Side-chain changes in a nanobody modelled against the toxin MazF

The starting design was a 112-residue nanobody (VHH), modelled against one face of the toxin MazF from Companilactobacillus. All structures and outcomes described here were computed, and none was measured in an experiment.

Target sequence: MMNENDLITIYISFDNNPGGKRRPVLVLKDEMNKILSYRITSKYKNKSEKIKRQYYKIADWQEAGCNKPSYIDIGSLANINKEYLGKIKRIGRLSIRDIQGLNQFIKQYNMT

Starting nanobody: EVQLVESGGGLVQAGGSLRLSCVASGITLYNVEMAWYRQPPGNERDWVATILFESTEYADSVKGRFTVSRDNAKNTLYLQMNSLEPEDTATYYCWDRFFEIWGQGTLVTVSS

Structure prediction before any mutation:
Amino acid sequence: MMNENDLITIYISFDNNPGGKRRPVLVLKDEMNKILSYRITSKYKNKSEKIKRQYYKIADWQEAGCNKPSYIDIGSLANINKEYLGKIKRIGRLSIRDIQGLNQFIKQYNMT
Amino acid sequence: EVQLVESGGGLVQAGGSLRLSCVASGITLYNVEMAWYRQPPGNERDWVATILFESTEYADSVKGRFTVSRDNAKNTLYLQMNSLEPEDTATYYCWDRFFEIWGQGTLVTVSS
Repeated sequence: MMNENDLITIYISFDNNPGGKRRPVLVLKDEMNKILSYRITSKYKNKSEKIKRQYYKIADWQEAGCNKPSYIDIGSLANINKEYLGKIKRIGRLSIRDIQGLNQFIKQYNMT
Repeated sequence: EVQLVESGGGLVQAGGSLRLSCVASGITLYNVEMAWYRQPPGNERDWVATILFESTEYADSVKGRFTVSRDNAKNTLYLQMNSLEPEDTATYYCWDRFFEIWGQGTLVTVSS
């Protein structure tokens, strides 16, 4: 069972891609058959300024369970059918500072 | 299963128009960067157009002729191709930033 603000790794297999893809995500909502999430990434420096404006830098990334400085990409929101998920691995959970910081970041972004 | 499915390809005369669609299934992609690429026969896959929120970018070879758009309610990405030339002949692929996956492609053939 996943909780809001948990960081998890999901694994998804695709028809036209042998093997699958593993993606770290921030759980926003865990529903009966779907998970609403933002993508997490550590790859920041080579992105355009427009994309960088969508990246919330996790202040307490080590406490949250990340191995390196990581960002929540609020420009990559998806609702994923659990039926298609493989192994889920819990990484950690956002600190209270980051929960509040992320909420403020989203509010500021939506005002523009 | 989670996949991107392109459609709308076909045979068209030079100067003609086609509208390609890419539907995401198994997931709902909200404000996610998506792109069109194309692979001419015997060649590498080339970038065509990108959409992120309301911002669009195009390869120089298609500017003014192609328009990328999306309908979030239908979970669908579009590519409107006008003034088609034989050099536009290719398999066209849809791509998303959340999973970084490709569709199976849709073939466009432009005859002179």

Residues are numbered sequentially along each chain, without an antibody numbering scheme. The nanobody's CDR1 ran along a target strand, making backbone hydrogen bonds with Leu77, Asn79 and Asn81. In CDR3, Phe98 and Phe99 covered a largely hydrophobic target surface that included Ile10, Ile12, Val25 and Ile80. On either side of them, the binder's Arg97 formed a salt bridge with Asp73, and its Glu100 with Arg23 and Arg39. CDR2 reached the target's Lys50, Gln54 and Tyr109. This design served as the first lead.

1. The first trial, F98L/I101V, shortened two CDR3 side chains. Phe98 had rested against the target's Val25, Arg39, Ser76, Ala78 and Ile80, and Ile101 against its Phe14 and Lys21. The variant was predicted to bind worse than the starting design. It had no reliable pose, so the loss of hydrophobic coverage was only a plausible cause.

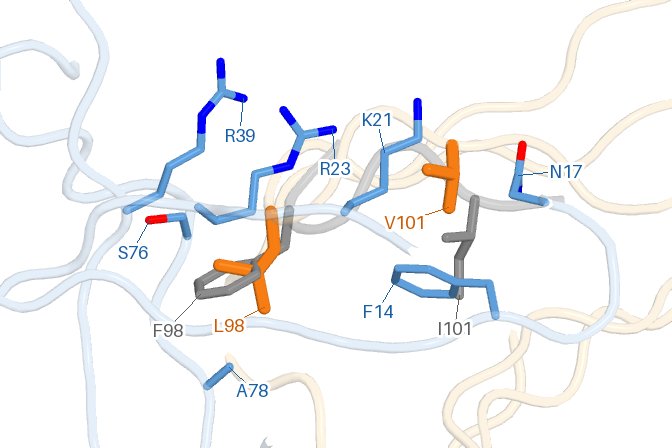
F98L/I101V among the target's Phe14, Lys21, Arg23, Arg39 and Ala78, with old side chains in gray, new ones in orange and target residues in blue. Dashes in these pictures mark polar contacts in a single prediction; the discussion ignores those that don't recur across predictions.

2. F53L/F98L replaced both the ring at 98 and that of Phe53 in CDR2, which had touched the target's Gln54, Gly75 and Tyr109. Predicted binding was reduced, and again the complex could not be placed with confidence. Leucine may have substituted poorly for a broad, flat ring at either site.

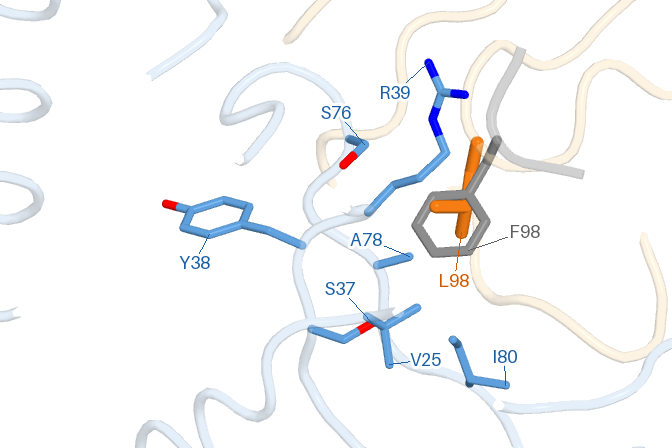
F98L beside the target's Val25, Arg39, Ser76, Ala78 and Ile80.

3. V32F/I101F introduced two rings, one where Val32 of CDR1 met the target's Ser76 and Leu77, the other where Ile101 met its Phe14 and Lys21. This pair came out behind the starting design in the prediction. Crowding was possible, but no trustworthy pose was available to show it.

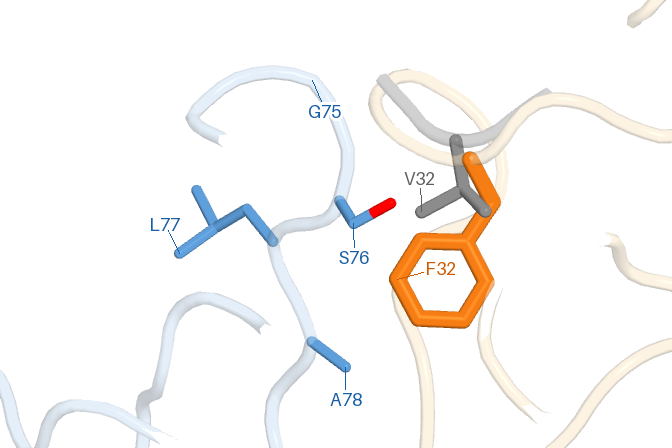
V32F, laid onto the earlier design's pose, beside target residues Gly75 to Ala78.

4. Y30I/F99S removed an aromatic residue from each of two loops. Tyr30 had lain against the target's Leu36, Leu77, Ala78 and Asn79, and Phe99 against its Ile10, Ile12, Phe14, Arg23 and Ile80. The variant was predicted to bind better and became the current lead. Ile30 still touched Leu77 and Ala78, while Ser99 retained contact with Phe14 and a backbone hydrogen bond to Arg23. New backbone bonds joined the binder's Val2 to Ser13 and its Asn31 to Leu77, suggesting that less bulk at one or both sites let the main chains pair more closely.

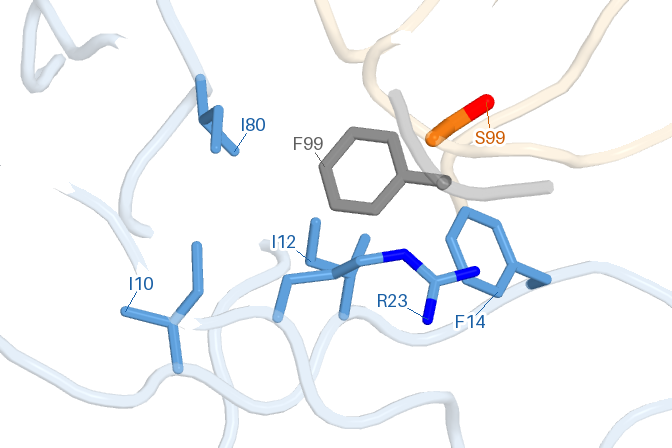
F99S with the target's Ile10, Ile12, Phe14, Arg23 and Ile80.

5. N31G/F53G removed two side chains altogether. In the current lead, Asn31 paired its backbone with the target's Ser76 and Leu77, and Phe53 touched its Tyr109. Predicted binding was sharply reduced, and no dependable pose emerged. Glycine's flexibility may have loosened CDR1, although the loss of the CDR2 ring could also have contributed.

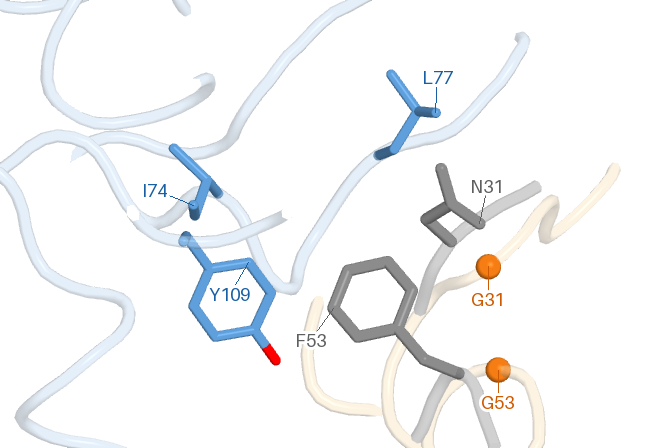
N31G/F53G near the target's Ile74, Leu77 and Tyr109.

6. G26A/F98M altered Gly26, whose backbone bonded to the target's Asn81, and Phe98, still seated among its Val25, Arg39, Ser76, Ala78 and Ile80. The variant was predicted to bind far worse than the current lead. Its pose was too uncertain to interpret, but methionine, like leucine, may have been a poor replacement for the ring, or position 26 may have needed glycine's backbone freedom.

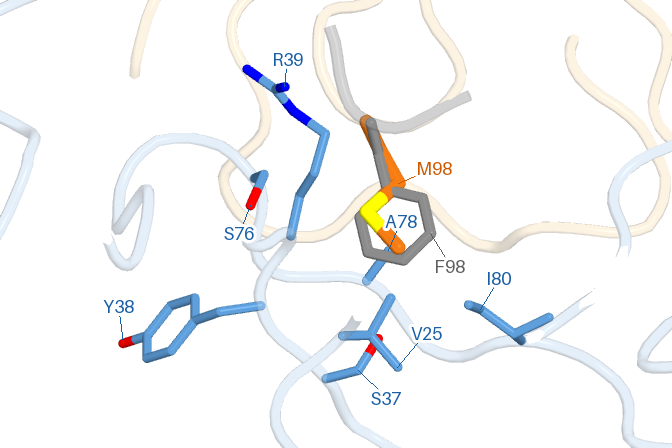
F98M facing the target's Val25, Arg39, Ser76, Ala78 and Ile80.

7. E33S/E57D shortened two glutamates. Glu33 of CDR1 had made a backbone hydrogen bond with the target's Gly75, and Glu57 of CDR2 a salt bridge with its Lys50. Together the changes were predicted to diminish binding greatly. With no reliable pose, the contacts offered no explanation.

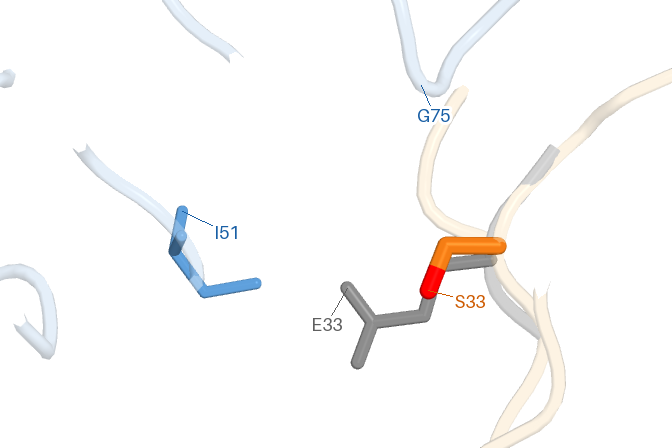
E33S near the target's Ile51 and Gly75.

8. V32T/F98Y placed a hydroxyl at two interface positions. Val32 had touched the target's Ser76 and Leu77, and Phe98 had occupied the neighbouring site between its Val25, Arg39 and Ala78. Predicted binding was improved, and both changes were carried forward. Thr32 hydrogen-bonded to the backbone of Leu77, and Tyr98 to Ser37 while still lying against Arg39, Ser76 and Ala78. Each had probably found a polar partner at little cost in shape, although their contributions could not be separated.

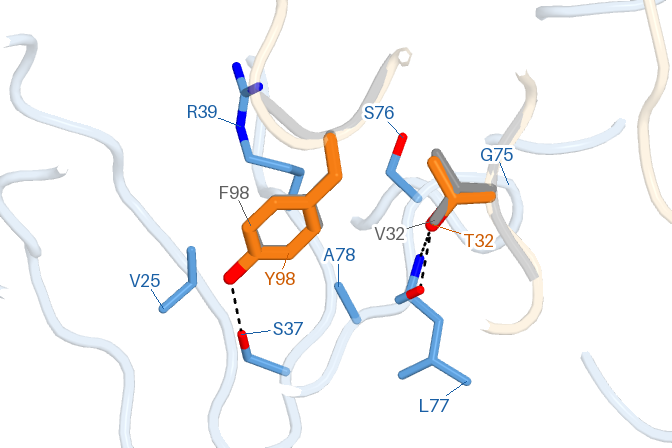
V32T/F98Y among the target's Ser37, Arg39, Ser76, Leu77 and Ala78.

9. L29Y/E57D changed Leu29, which only grazed the target's Leu77 and Ala78, and Glu57, the salt-bridge partner of its Lys50. The variant came out ahead in the prediction and became the current lead. Tyr29 remained peripheral and Asp57 scarcely reached Lys50, so their own contacts did not explain the gain. The binder's Asn31 did recover a backbone bond with Ser76, perhaps reflecting a better-seated CDR1. Evidently, Asp57 alone had not been enough to doom a design.

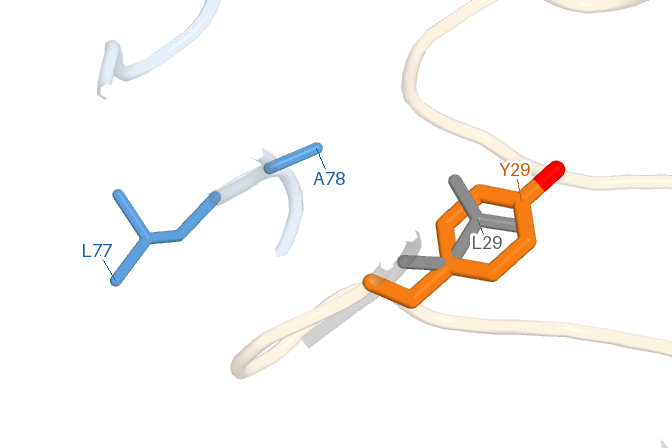
L29Y beside the target's Leu77 and Ala78.

10. S99V was a single change at a CDR3 residue whose only steady contact was now a backbone hydrogen bond to the target's Arg23. It was predicted to boost binding and was retained. Val99 touched Ile12 and kept the Arg23 bond, and both it and the binder's Glu100 gained backbone bonds to Lys21. A compact, branched side chain that favours an extended backbone probably restored hydrophobic contact without the bulk of the original phenylalanine.

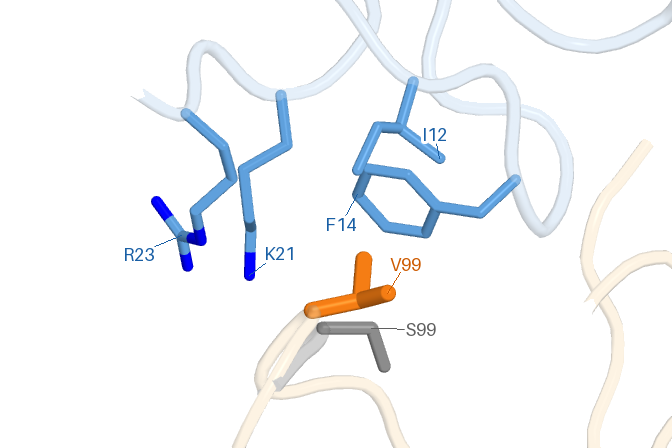
S99V with the target's Ile12, Phe14, Lys21 and Arg23.

11. R97S/Y98H changed adjacent CDR3 residues. Arg97 had formed a salt bridge with the target's Asp73, hydrogen-bonded to Gln54 and touched Ile51 and Gly75. Tyr98 had bonded to the target's Ser37 and lain against Ile12, Arg39, Ser76, Leu77 and Ala78. The variant fell far behind the current lead in the prediction. Ser97 bonded to the Gly75 backbone but lost the Asp73 and Gln54 interactions, while His98 kept the Ser37 bond but no longer covered Ile12, Arg39 or Leu77. Both losses may have mattered.

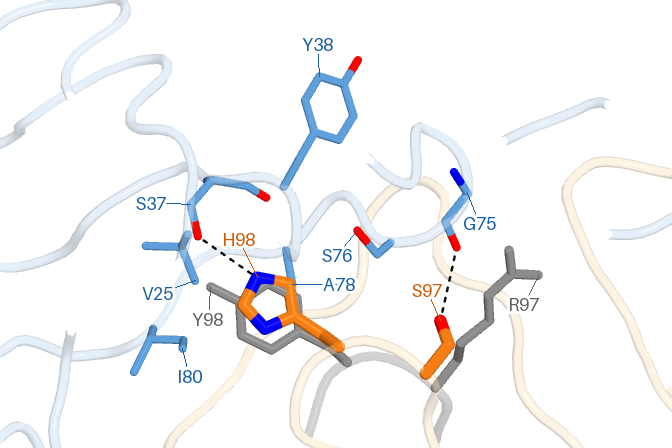
R97S/Y98H near the target's Ser37, Gly75, Ser76, Ala78 and Ile80.

12. T28V/Y98Q replaced Thr28, whose backbone paired with the target's Asn79, and the ring of Tyr98 beside its Ser37. Predicted binding was greatly reduced. Val28 preserved the backbone pairing, and Gln98 hydrogen-bonded to Ser37 and the backbones of Arg39 and Ser76, but lost contact with Ile12 and Leu77. Extra polar bonds apparently could not replace the ring, although an effect of Val28 was not excluded.

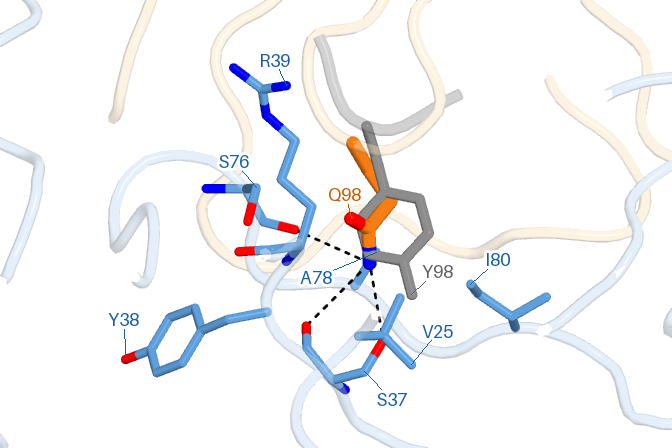
Y98Q among the target's Ser37, Arg39, Ser76, Ala78 and Ile80.

13. N31G/M34R changed two CDR1 residues. Asn31 had touched the target's Leu77 and paired with the backbones of Ser76 and Leu77, whereas Met34 had no persistent target contact. The pair was predicted to bind much worse. Gly31 kept only the Leu77 backbone bond, and Arg34 found no steady partner. As in trial 5, glycine may have weakened the strand pairing, though arginine could also have disturbed the nanobody's own packing.

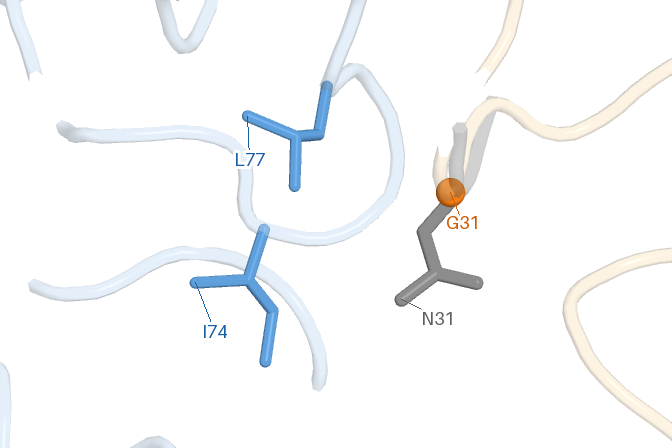
N31G beside the target's Ile74 and Leu77.

14. D57Y exchanged the CDR2 aspartate, which lay at the limit of contact with the target's Lys50, for an aromatic residue. On its own, this change was predicted to diminish binding severely. Tyr57 rested against Lys50, but distant contacts disappeared, including the backbone bond from the binder's Val99 to Lys21. Losing a negative charge near the lysine may have mattered, although the local contacts did not account for so large an effect.

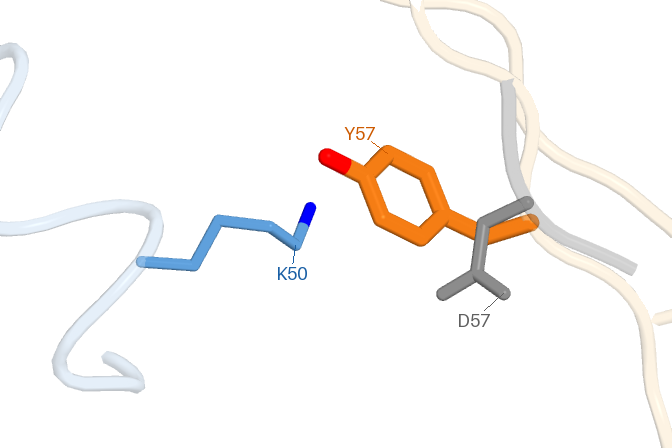
D57Y next to the target's Lys50.

15. D57Q/Y98H altered the same aspartate near the target's Lys50, together with the tyrosine bonded to its Ser37. The variant came out behind in the prediction. Gln57 hydrogen-bonded to Lys50, and His98 to Ser37 and the Ser76 backbone, but contact with Ile12, Arg39 and Leu77 was again lost. The new bonds seemingly failed to offset the smaller ring, the missing charge or both.

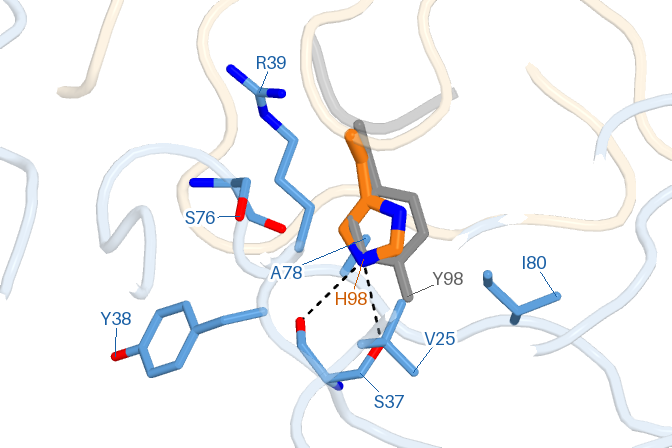
Y98H facing the target's Ser37, Arg39, Ser76, Ala78 and Ile80.

16. I30T/Y98F added a hydroxyl at one position and removed one at another. Ile30 had touched the target's Leu77 and Ala78, and the Tyr98 hydroxyl had its Ser37 as a partner. The variant was predicted to bind worse than the current lead. Thr30 lost contact with Ala78, and Phe98 packed broadly but could not bond to Ser37. Either loss could have been responsible.

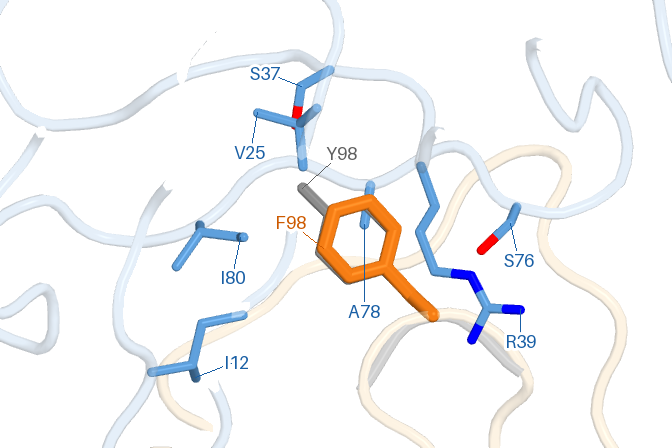
Y98F among the target's Ile12, Val25, Ser37, Arg39, Ala78 and Ile80.

The best design overall was that of trial 10, which differed from the start by L29Y/Y30I/V32T/E57D/F98Y/F99V. It was predicted to bind far better than the starting design, with moderate confidence in the modelled interface.

Final nanobody: EVQLVESGGGLVQAGGSLRLSCVASGITYINTEMAWYRQPPGNERDWVATILFESTDYADSVKGRFTVSRDNAKNTLYLQMNSLEPEDTATYYCWDRYVEIWGQGTLVTVSS

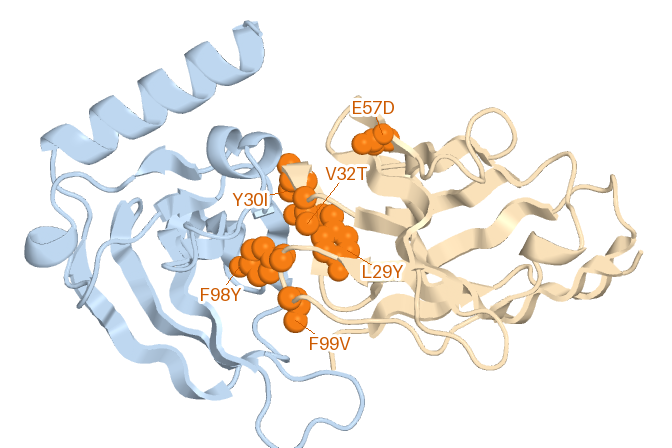
The whole final complex, with the target in pale blue, the binder in pale orange and the side chains that differ from the start as orange spheres.

Against this target, the predictions favoured a binder whose CDR1 paired backbone to backbone with the stretch from Gly75 to Asn81, with isoleucine at binder position 30, asparagine at 31 and threonine at 32. In CDR3, they favoured tyrosine at 98, which combined a ring against the target's Arg39 and Ala78 with a hydrogen bond to Ser37, and a compact hydrophobic residue at 99 against its Ile12. The best design also kept Arg97 opposite the target's Asp73, Glu100 opposite its Arg23 and Arg39, and an acidic residue at 57 near its Lys50. Variants with glycine at 31, anything smaller than a six-membered aromatic ring at 98, a neutral residue at 57 or added bulk at 32 and 101 all fared worse in the predictions. Only S99V and D57Y were examined alone, so the other preferences remained inferences from paired changes.